# Side-chain swaps in a nanobody against a Thioalkalivibrio host attachment protein

The target was a host attachment protein from *Thioalkalivibrio*, possibly a single domain of it. The site spanned a helical face, the neighbouring strands and nearby loops. All structures and outcomes described here were computed, and none was measured.

Target sequence: MTTWVIVADASRARIFSAEKSFSALEQIEEIHHPEGRLHEQDFNSDRPGRSFDSSGDGRHAMGKEVPPKKHEAVRFAKSLCDRLNNARATGVFEKLYIVASPSFLGTLRQCMNEVTQKSIAGELDKNLTTHDSQTIRSHLPNFL

Starting nanobody: EVQLVESGGGLVQAGGSLRLSCVASGITISKKLMAWYRQPPGNERDWVATIDGDRIYYADSVKGRFTVSRDNAKNTLYLQMNSLEPEDTATYYCWDFKYNIWGQGTLVTVSS

The predicted pose of the binder on its target:
């Protein structure tokens, strides 16, 4: 049974595997979303947002603006979900741990399909994207 | 720009063979997680086979008949399809995990 550990923030995701429950983590991929690092000074615009819903008359403008930084984080999370849904379908992992901030975790869970969601064995609400694999491993249960 | 381009599809009689190719550009496919999927007419896309480093996985419906391989020098992923059946009729797609990209597909039609 192969376990994957996803350590992510708004700008990158690091994918680790462990072949056995007590194994060390081996990093197998790193996925970048550099738009997630944009500084607020680079987004010096208060452009009104427009929401489109699929239930009907989607031409109505919504009164709330999504900050550009949060929008990019949502886009990255959805893109990562699509990868995970496809990878889960292949059976390359059966168990999944996710390490990310609560908001990023929430977006990931919303876009995962049911099979991928059921593979989640644990979540850790920390940003460990800059840490080495030994440090990341030390934050996870001994039994993966 | 990262692209995957499938080729090698066509019309084949049941029991026949085809080899599909997926040529990658903009990425190096060596040791990467990549897969073949297929979409039968009017149906959802189904997983066929996966290669991840040296590990290869097959869907039960194709095991023993299909073989995945890659040629790192040509940056190409292959799907050798033997003993084809009409149920294998589909558009076949190559997929890369890291970039989450798909090719445009190559149509395989197996006639009875």
């Amino acid at each position: 049974m192969t376990t994957w550990v996803i350590v992510a923030d708004a700008s990158r995701a690091r994918i680790f595997s462990a072949e056995k429950s007590f194994s060390a983590l081996e990093q197998i991929e790193e996925i970048h979303h550099p738009e997630g690092r944009l500084h607020e000074q680079d987004f010096n615009s208060d452009r009104p947002g427009r929401s489109f819903d699929s239930s009907g008359d989607g031409r109505h403008a919504m009164g709330k603006e999504v900050p550009p930084k949060k929008h990019e984080a949502v886009r990255f999370a959805k893109s990562l979900c699509d990868r995970l849904n496809n990878a889960r379908a292949t059976g390359v992992f059966e168990k999944l741990y996710i390490v990310a901030s609560p908001s990023f975790l929430g977006t990931l869970r919303q876009c995962m399909n049911e099979v991928t969601q059921k593979s989640i064995a644990g979540e850790l609400d920390k940003n460990l994207t800059t840490h080495d694999s030994q440090t990341i491993r030390s934050h996870l249960p001994n039994f993966l | 720009e990262v692209q995957l381009v499938e080729s090698g599809g066509g019309l084949v009689q049941a029991g026949g063979s085809l080899r599909l190719s997926c040529v990658a550009s903009g990425i190096t496919i060596s040791k990467k997680l990549m897969a073949w999927y297929r979409q039968p007419p009017g149906n959802e896309r189904d997983w066929v086979a996966t290669i991840d480093g040296d590990r290869i996985y097959y869907a039960d419906s194709v095991k023993g008949r299909f073989t995945v391989s890659r040629d790192n020098a040509k940056n190409t992923l292959y799907l050798q399809m033997n003993s084809l059946e009409p149920e294998d009729t589909a558009t076949y797609y190559c997929w890369d995990f890291k970039y989450n990209i798909w090719g445009q597909g190559t149509l395989v039609t197996v006639s009875s």

Residues are numbered sequentially along each chain, without an antibody numbering scheme. Initially, the binder's CDR3 residue Phe97 lay among target Trp4, Ile15, Glu29, Ile31, Arg83 and Ala87. Binder Lys32 and Lys98 formed salt bridges with target Glu29, while binder Trp47 and Thr50 rested against target Thr90. Each variant was compared with the parent sequence, meaning the best design up to that point.

## Ser30Glu and Tyr57Thr

Ser30Glu with Tyr57Thr gave a predicted gain. In CDR2, Tyr57 had leaned on target Val92, whereas the smaller threonine only grazed target Thr90. Position 30, in CDR1, made no steady contact either way. Binder Trp47 newly reached target Ala89, suggesting a small resettling, but the contacts did not clearly explain the gain. Both swaps were carried forward.

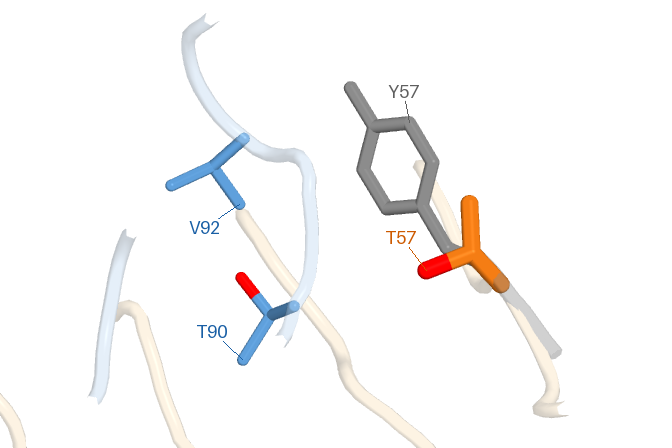
Tyr57Thr beside target Thr90 and Val92, with the old side chain gray, the new one orange and target residues blue. Here and below, any dashes link polar atoms that lie close in one sampled model; the text counts only contacts that most of the models share.

## Ala35Phe

Ala35Phe caused a large predicted loss and was discarded. The CDR1 alanine had just brushed target Thr90. Phenylalanine pressed against that residue, but binder Leu33, Trp47 and Thr50 lost their contacts with target Val92, Ala89 and Thr90, respectively. The ring probably wedged apart surfaces that already fitted closely.

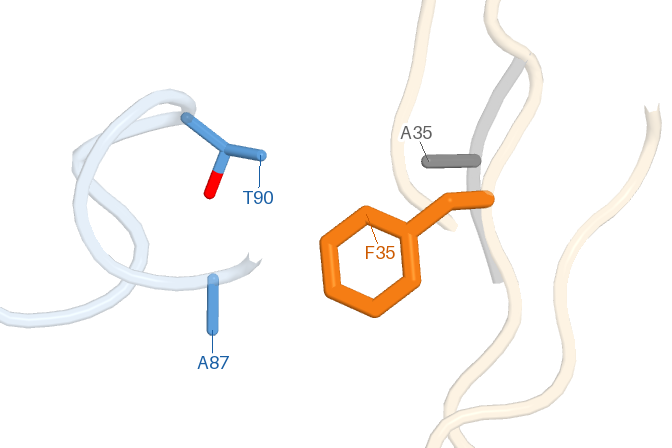
Ala35Phe with target Ala87 and Thr90.

## Gly53Arg

Gly53Arg was predicted to strengthen binding and entered the parent sequence. Glycine had offered no steady contact from this CDR2 position. Arginine formed a salt bridge with target Glu26 and lay against Ile28, a setting that plausibly suited its charged tip and hydrocarbon stem.

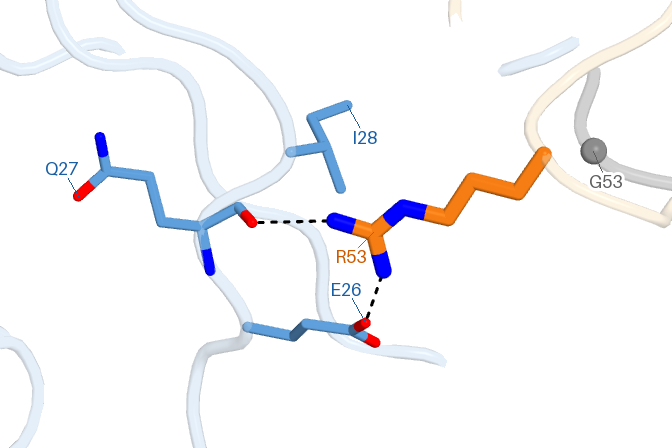
Gly53Arg with target Glu26, Gln27 and Ile28.

## Asp52Leu and Thr57Met

Together, Asp52Leu and Thr57Met were predicted to be beneficial, and both were kept. Neither old CDR2 residue had engaged the target steadily. Leucine now skimmed target Ile28 and Val92, methionine settled against Gly91 and Val92, and binder Arg55 gained a hydrogen bond to the Val92 backbone. Nonpolar side chains seemed to suit this hydrophobic patch, though their separate contributions were unresolved.

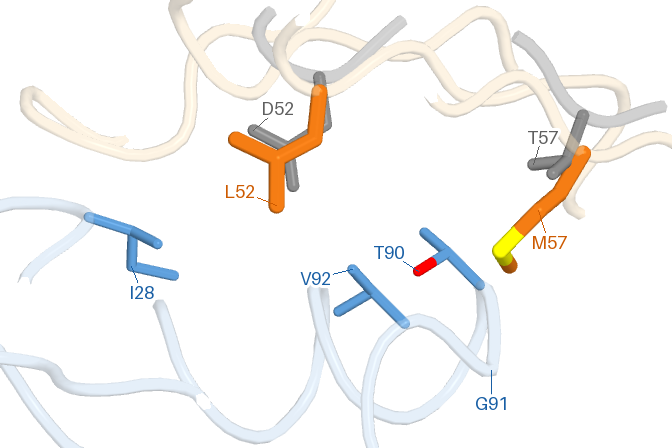
Thr57Met and Asp52Leu with target Ile28, Thr90, Gly91 and Val92.

## Arg55Phe and Tyr99Trp

Predicted binding was much weaker with Arg55Phe and Tyr99Trp, so neither was kept. Phenylalanine could not replace arginine's hydrogen bond to the target Val92 backbone, and in a shifted pose it lay loosely near target Val74 and Gln110. In CDR3, tryptophan lacked tyrosine's faint contact with target Arg83. Binder Lys32 also lost its salt bridge. Either swap could have prompted the shift.

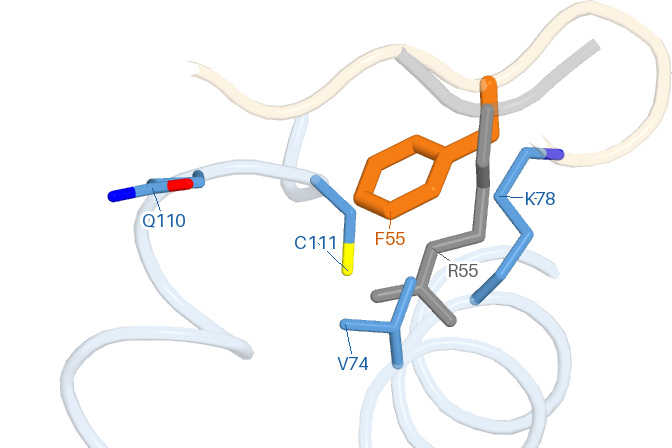
Arg55Phe with target Val74, Lys78, Gln110 and Cys111, the old binder laid onto the new pose.

## Arg53Tyr and Tyr99Phe

Arg53Tyr with Tyr99Phe was predicted to be neutral, leaving the parent sequence unchanged. Tyr53 gave up the salt bridge to target Glu26 and only brushed Gln27, while Phe99 stayed at the fringe of target Arg83. Unless the swaps offset each other, both the bridge and the hydroxyl at position 99 were dispensable.

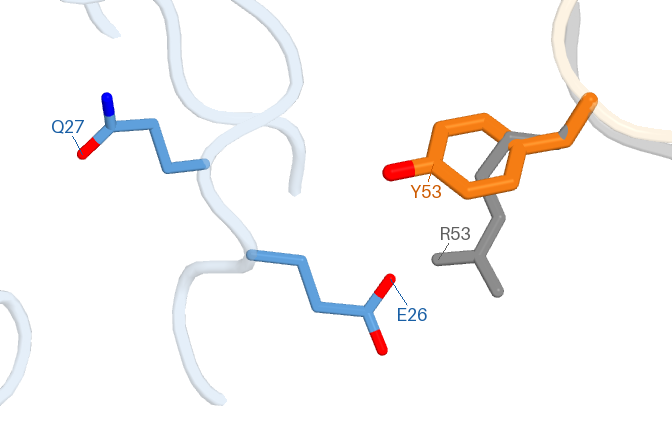
Arg53Tyr with target Glu26 and Gln27.

## Thr50Gly and Leu52Thr

Thr50Gly with Leu52Thr produced a large predicted loss and was dropped. The complex could not be modelled reliably, so the new contacts were unknown. Glycine removed the side chain that had met target Thr90, and threonine put a shorter, more polar group where leucine had approached Ile28 and Val92. Either change may have undermined the fit of CDR2.

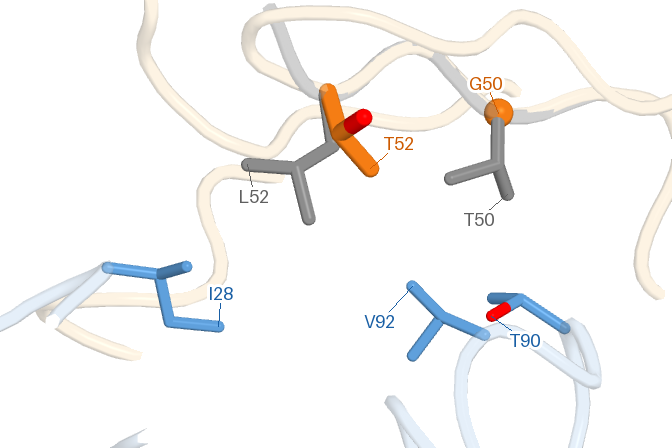
Leu52Thr and Thr50Gly with target Ile28, Thr90 and Val92, the variant laid onto the earlier design's pose.

## Arg53Gln

Arg53Gln was predicted to be tolerated, with no clear advantage, and arginine stayed. A hydrogen bond to target Glu26 replaced the salt bridge. Since glutamine and, in a paired swap, tyrosine both served here, having a substantial side chain may have mattered more than positive charge.

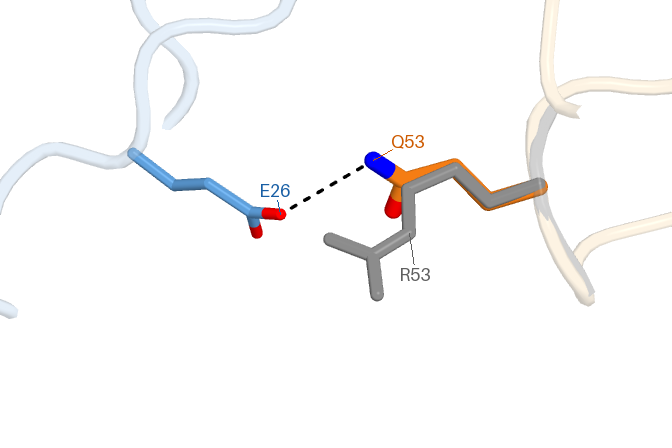
Arg53Gln with target Glu26.

## Arg55Lys and Tyr99Asn

Predicted binding was essentially unchanged by Arg55Lys and Tyr99Asn, which were not adopted. Lysine exchanged arginine's bond to the target Val92 backbone for a hydrogen bond to target Thr2. Asparagine, like tyrosine, only skirted target Arg83. Position 55 apparently accepted another long, basic hydrogen-bond donor, and position 99 did not seem to need a ring.

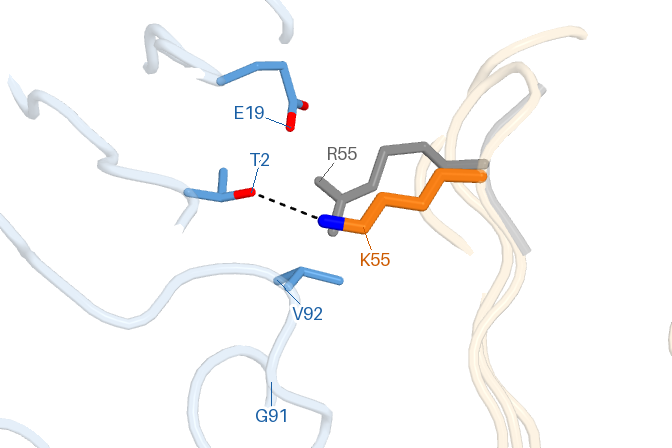
Arg55Lys with target Thr2, Glu19, Gly91 and Val92.

## Phe97Tyr and Tyr99Leu

The pair Phe97Tyr and Tyr99Leu was predicted to be highly damaging and was set aside. Tyr97 kept most of phenylalanine's contacts but lost target Ile15, while Leu99 remained marginal to target Arg83. A hydroxyl is costly to bury without a partner, making position 97 the likelier cause, although it was not changed alone.

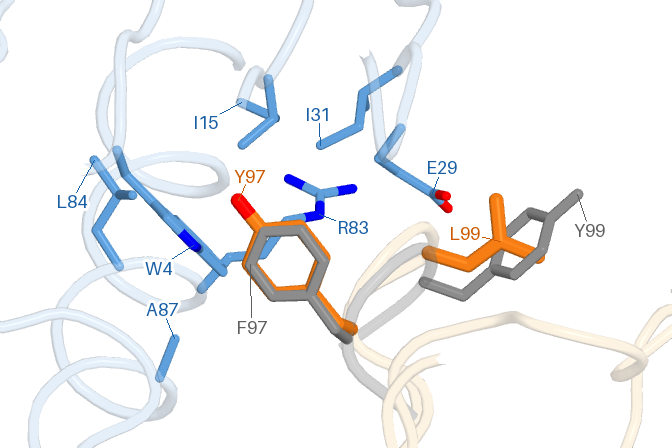
Phe97Tyr and Tyr99Leu with target Trp4, Ile15, Glu29, Ile31, Arg83, Leu84 and Ala87.

## Lys98His and Asn100Tyr

Lys98His with Asn100Tyr was predicted to weaken binding greatly, and the parent sequence stood. In CDR3, histidine made a hydrogen bond to target Glu29 in place of lysine's salt bridge. Tyrosine spread over target Asp82, Arg83 and Asn86 but lost asparagine's hydrogen bond to Asp82. Binder Lys32 also parted from Glu29, and Phe97 from Ile31. The added ring contacts apparently could not make up for the lost charge pairing and fit.

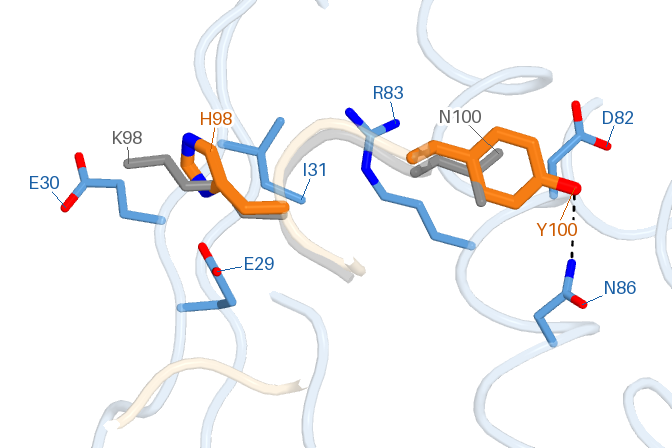
Lys98His and Asn100Tyr with target Glu29, Glu30, Ile31, Asp82, Arg83 and Asn86.

## Thr50Ser

Thr50Ser was predicted to be neutral and was not carried forward. Serine still rested against target Thr90, and binder framework residue Trp102 gained contact with target Asn86. Threonine's methyl group therefore appeared unnecessary.

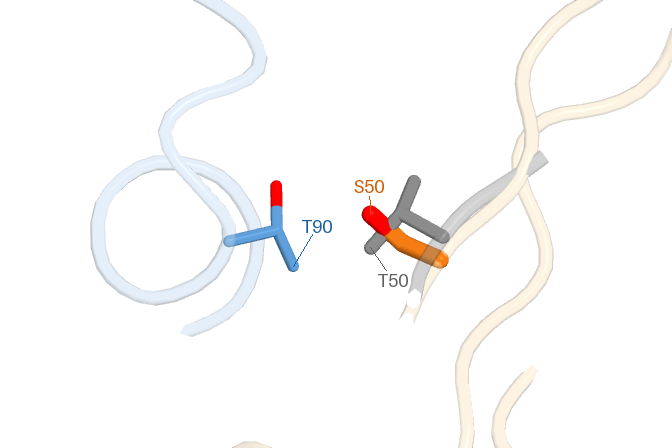
Thr50Ser with target Thr90.

## Leu52Gly and Trp95Tyr

A large predicted loss followed Leu52Gly and Trp95Tyr, and both were discarded. No dependable binding arrangement emerged. In CDR3, Trp95 had covered target Asn86 and Ala87, which a smaller ring might do less well. Glycine also removed leucine's light contact with target Ile28 and Val92, so the cause remained ambiguous.

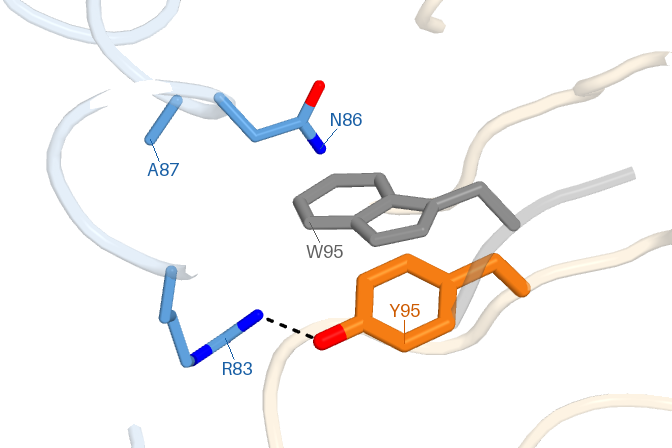
Trp95Tyr with target Arg83, Asn86 and Ala87.

## Arg53Glu and Phe97Glu

Arg53Glu with Phe97Glu was predicted to be severely deleterious and was not retained. The binder's placement became too uncertain to assign contacts. In the parent arrangement, Glu53 would have faced the like charge of target Glu26. Glu97 would have replaced a well-enclosed ring with a carboxylate among largely nonpolar residues and beside target Glu29. Both were plausible liabilities.

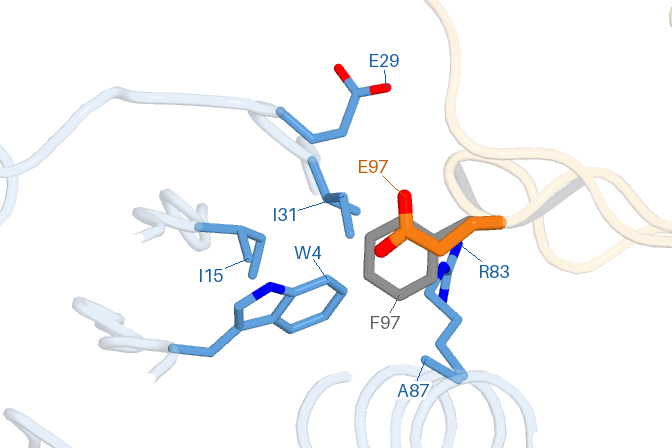
Phe97Glu with target Trp4, Ile15, Glu29, Ile31, Arg83 and Ala87, the variant laid onto the earlier design's pose.

## Lys32Arg and Leu33Ile

With Lys32Arg and Leu33Ile, predicted binding was far weaker, and neither swap was kept. Arginine did not reproduce lysine's salt bridge to target Glu29. Isoleucine retained leucine's contact with target Trp4 but not Val92, and binder Met57 lost target Gly91. These CDR1 swaps preserved charge and hydrophobicity, so side-chain shape probably mattered at one or both positions.

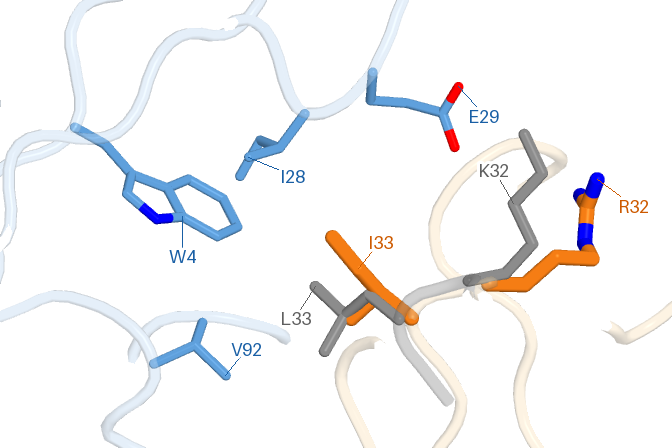
Leu33Ile and Lys32Arg with target Trp4, Ile28, Glu29 and Val92.

## The resulting design and the target's preferences

The best design combined Ser30Glu, Asp52Leu, Gly53Arg and Tyr57Met. Its predicted binding was much stronger than that of the starting nanobody, and its interface was modelled with confidence.

Final nanobody: EVQLVESGGGLVQAGGSLRLSCVASGITIEKKLMAWYRQPPGNERDWVATILRDRIMYADSVKGRFTVSRDNAKNTLYLQMNSLEPEDTATYYCWDFKYNIWGQGTLVTVSS

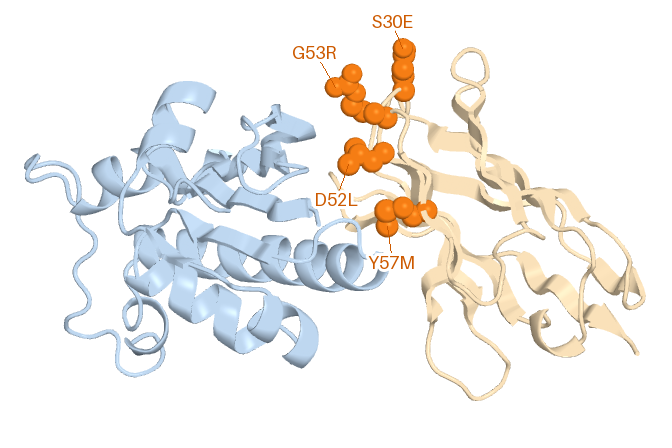
The whole final complex, with the target pale blue, the binder pale orange and side chains that differ from the start as orange spheres.

The predictions favored a binder centred on Phe97, seated among target Trp4, Ile15, Ile31 and Ala87. Around it, they favored lysines at 32 and 98 for target Glu29, Leu33 across target Trp4 and Val92, and Trp95 and Asn100 along the target helix. Evidence for these positions came from paired swaps, leaving individual requirements uncertain.

In CDR2, the predictions favored nonpolar Leu52 and Met57 near target Val92, a small hydroxyl-bearing residue at 50, and arginine or lysine at 55. Position 53 accepted arginine, glutamine or tyrosine, and peripheral position 99 accepted phenylalanine or asparagine as well as tyrosine. The clearest thing to avoid was bulk at 35, next to target Thr90. Less certainly, the predictions also disfavored polar groups at 97, negative charge facing target Glu26, and glycine at 50 or 52.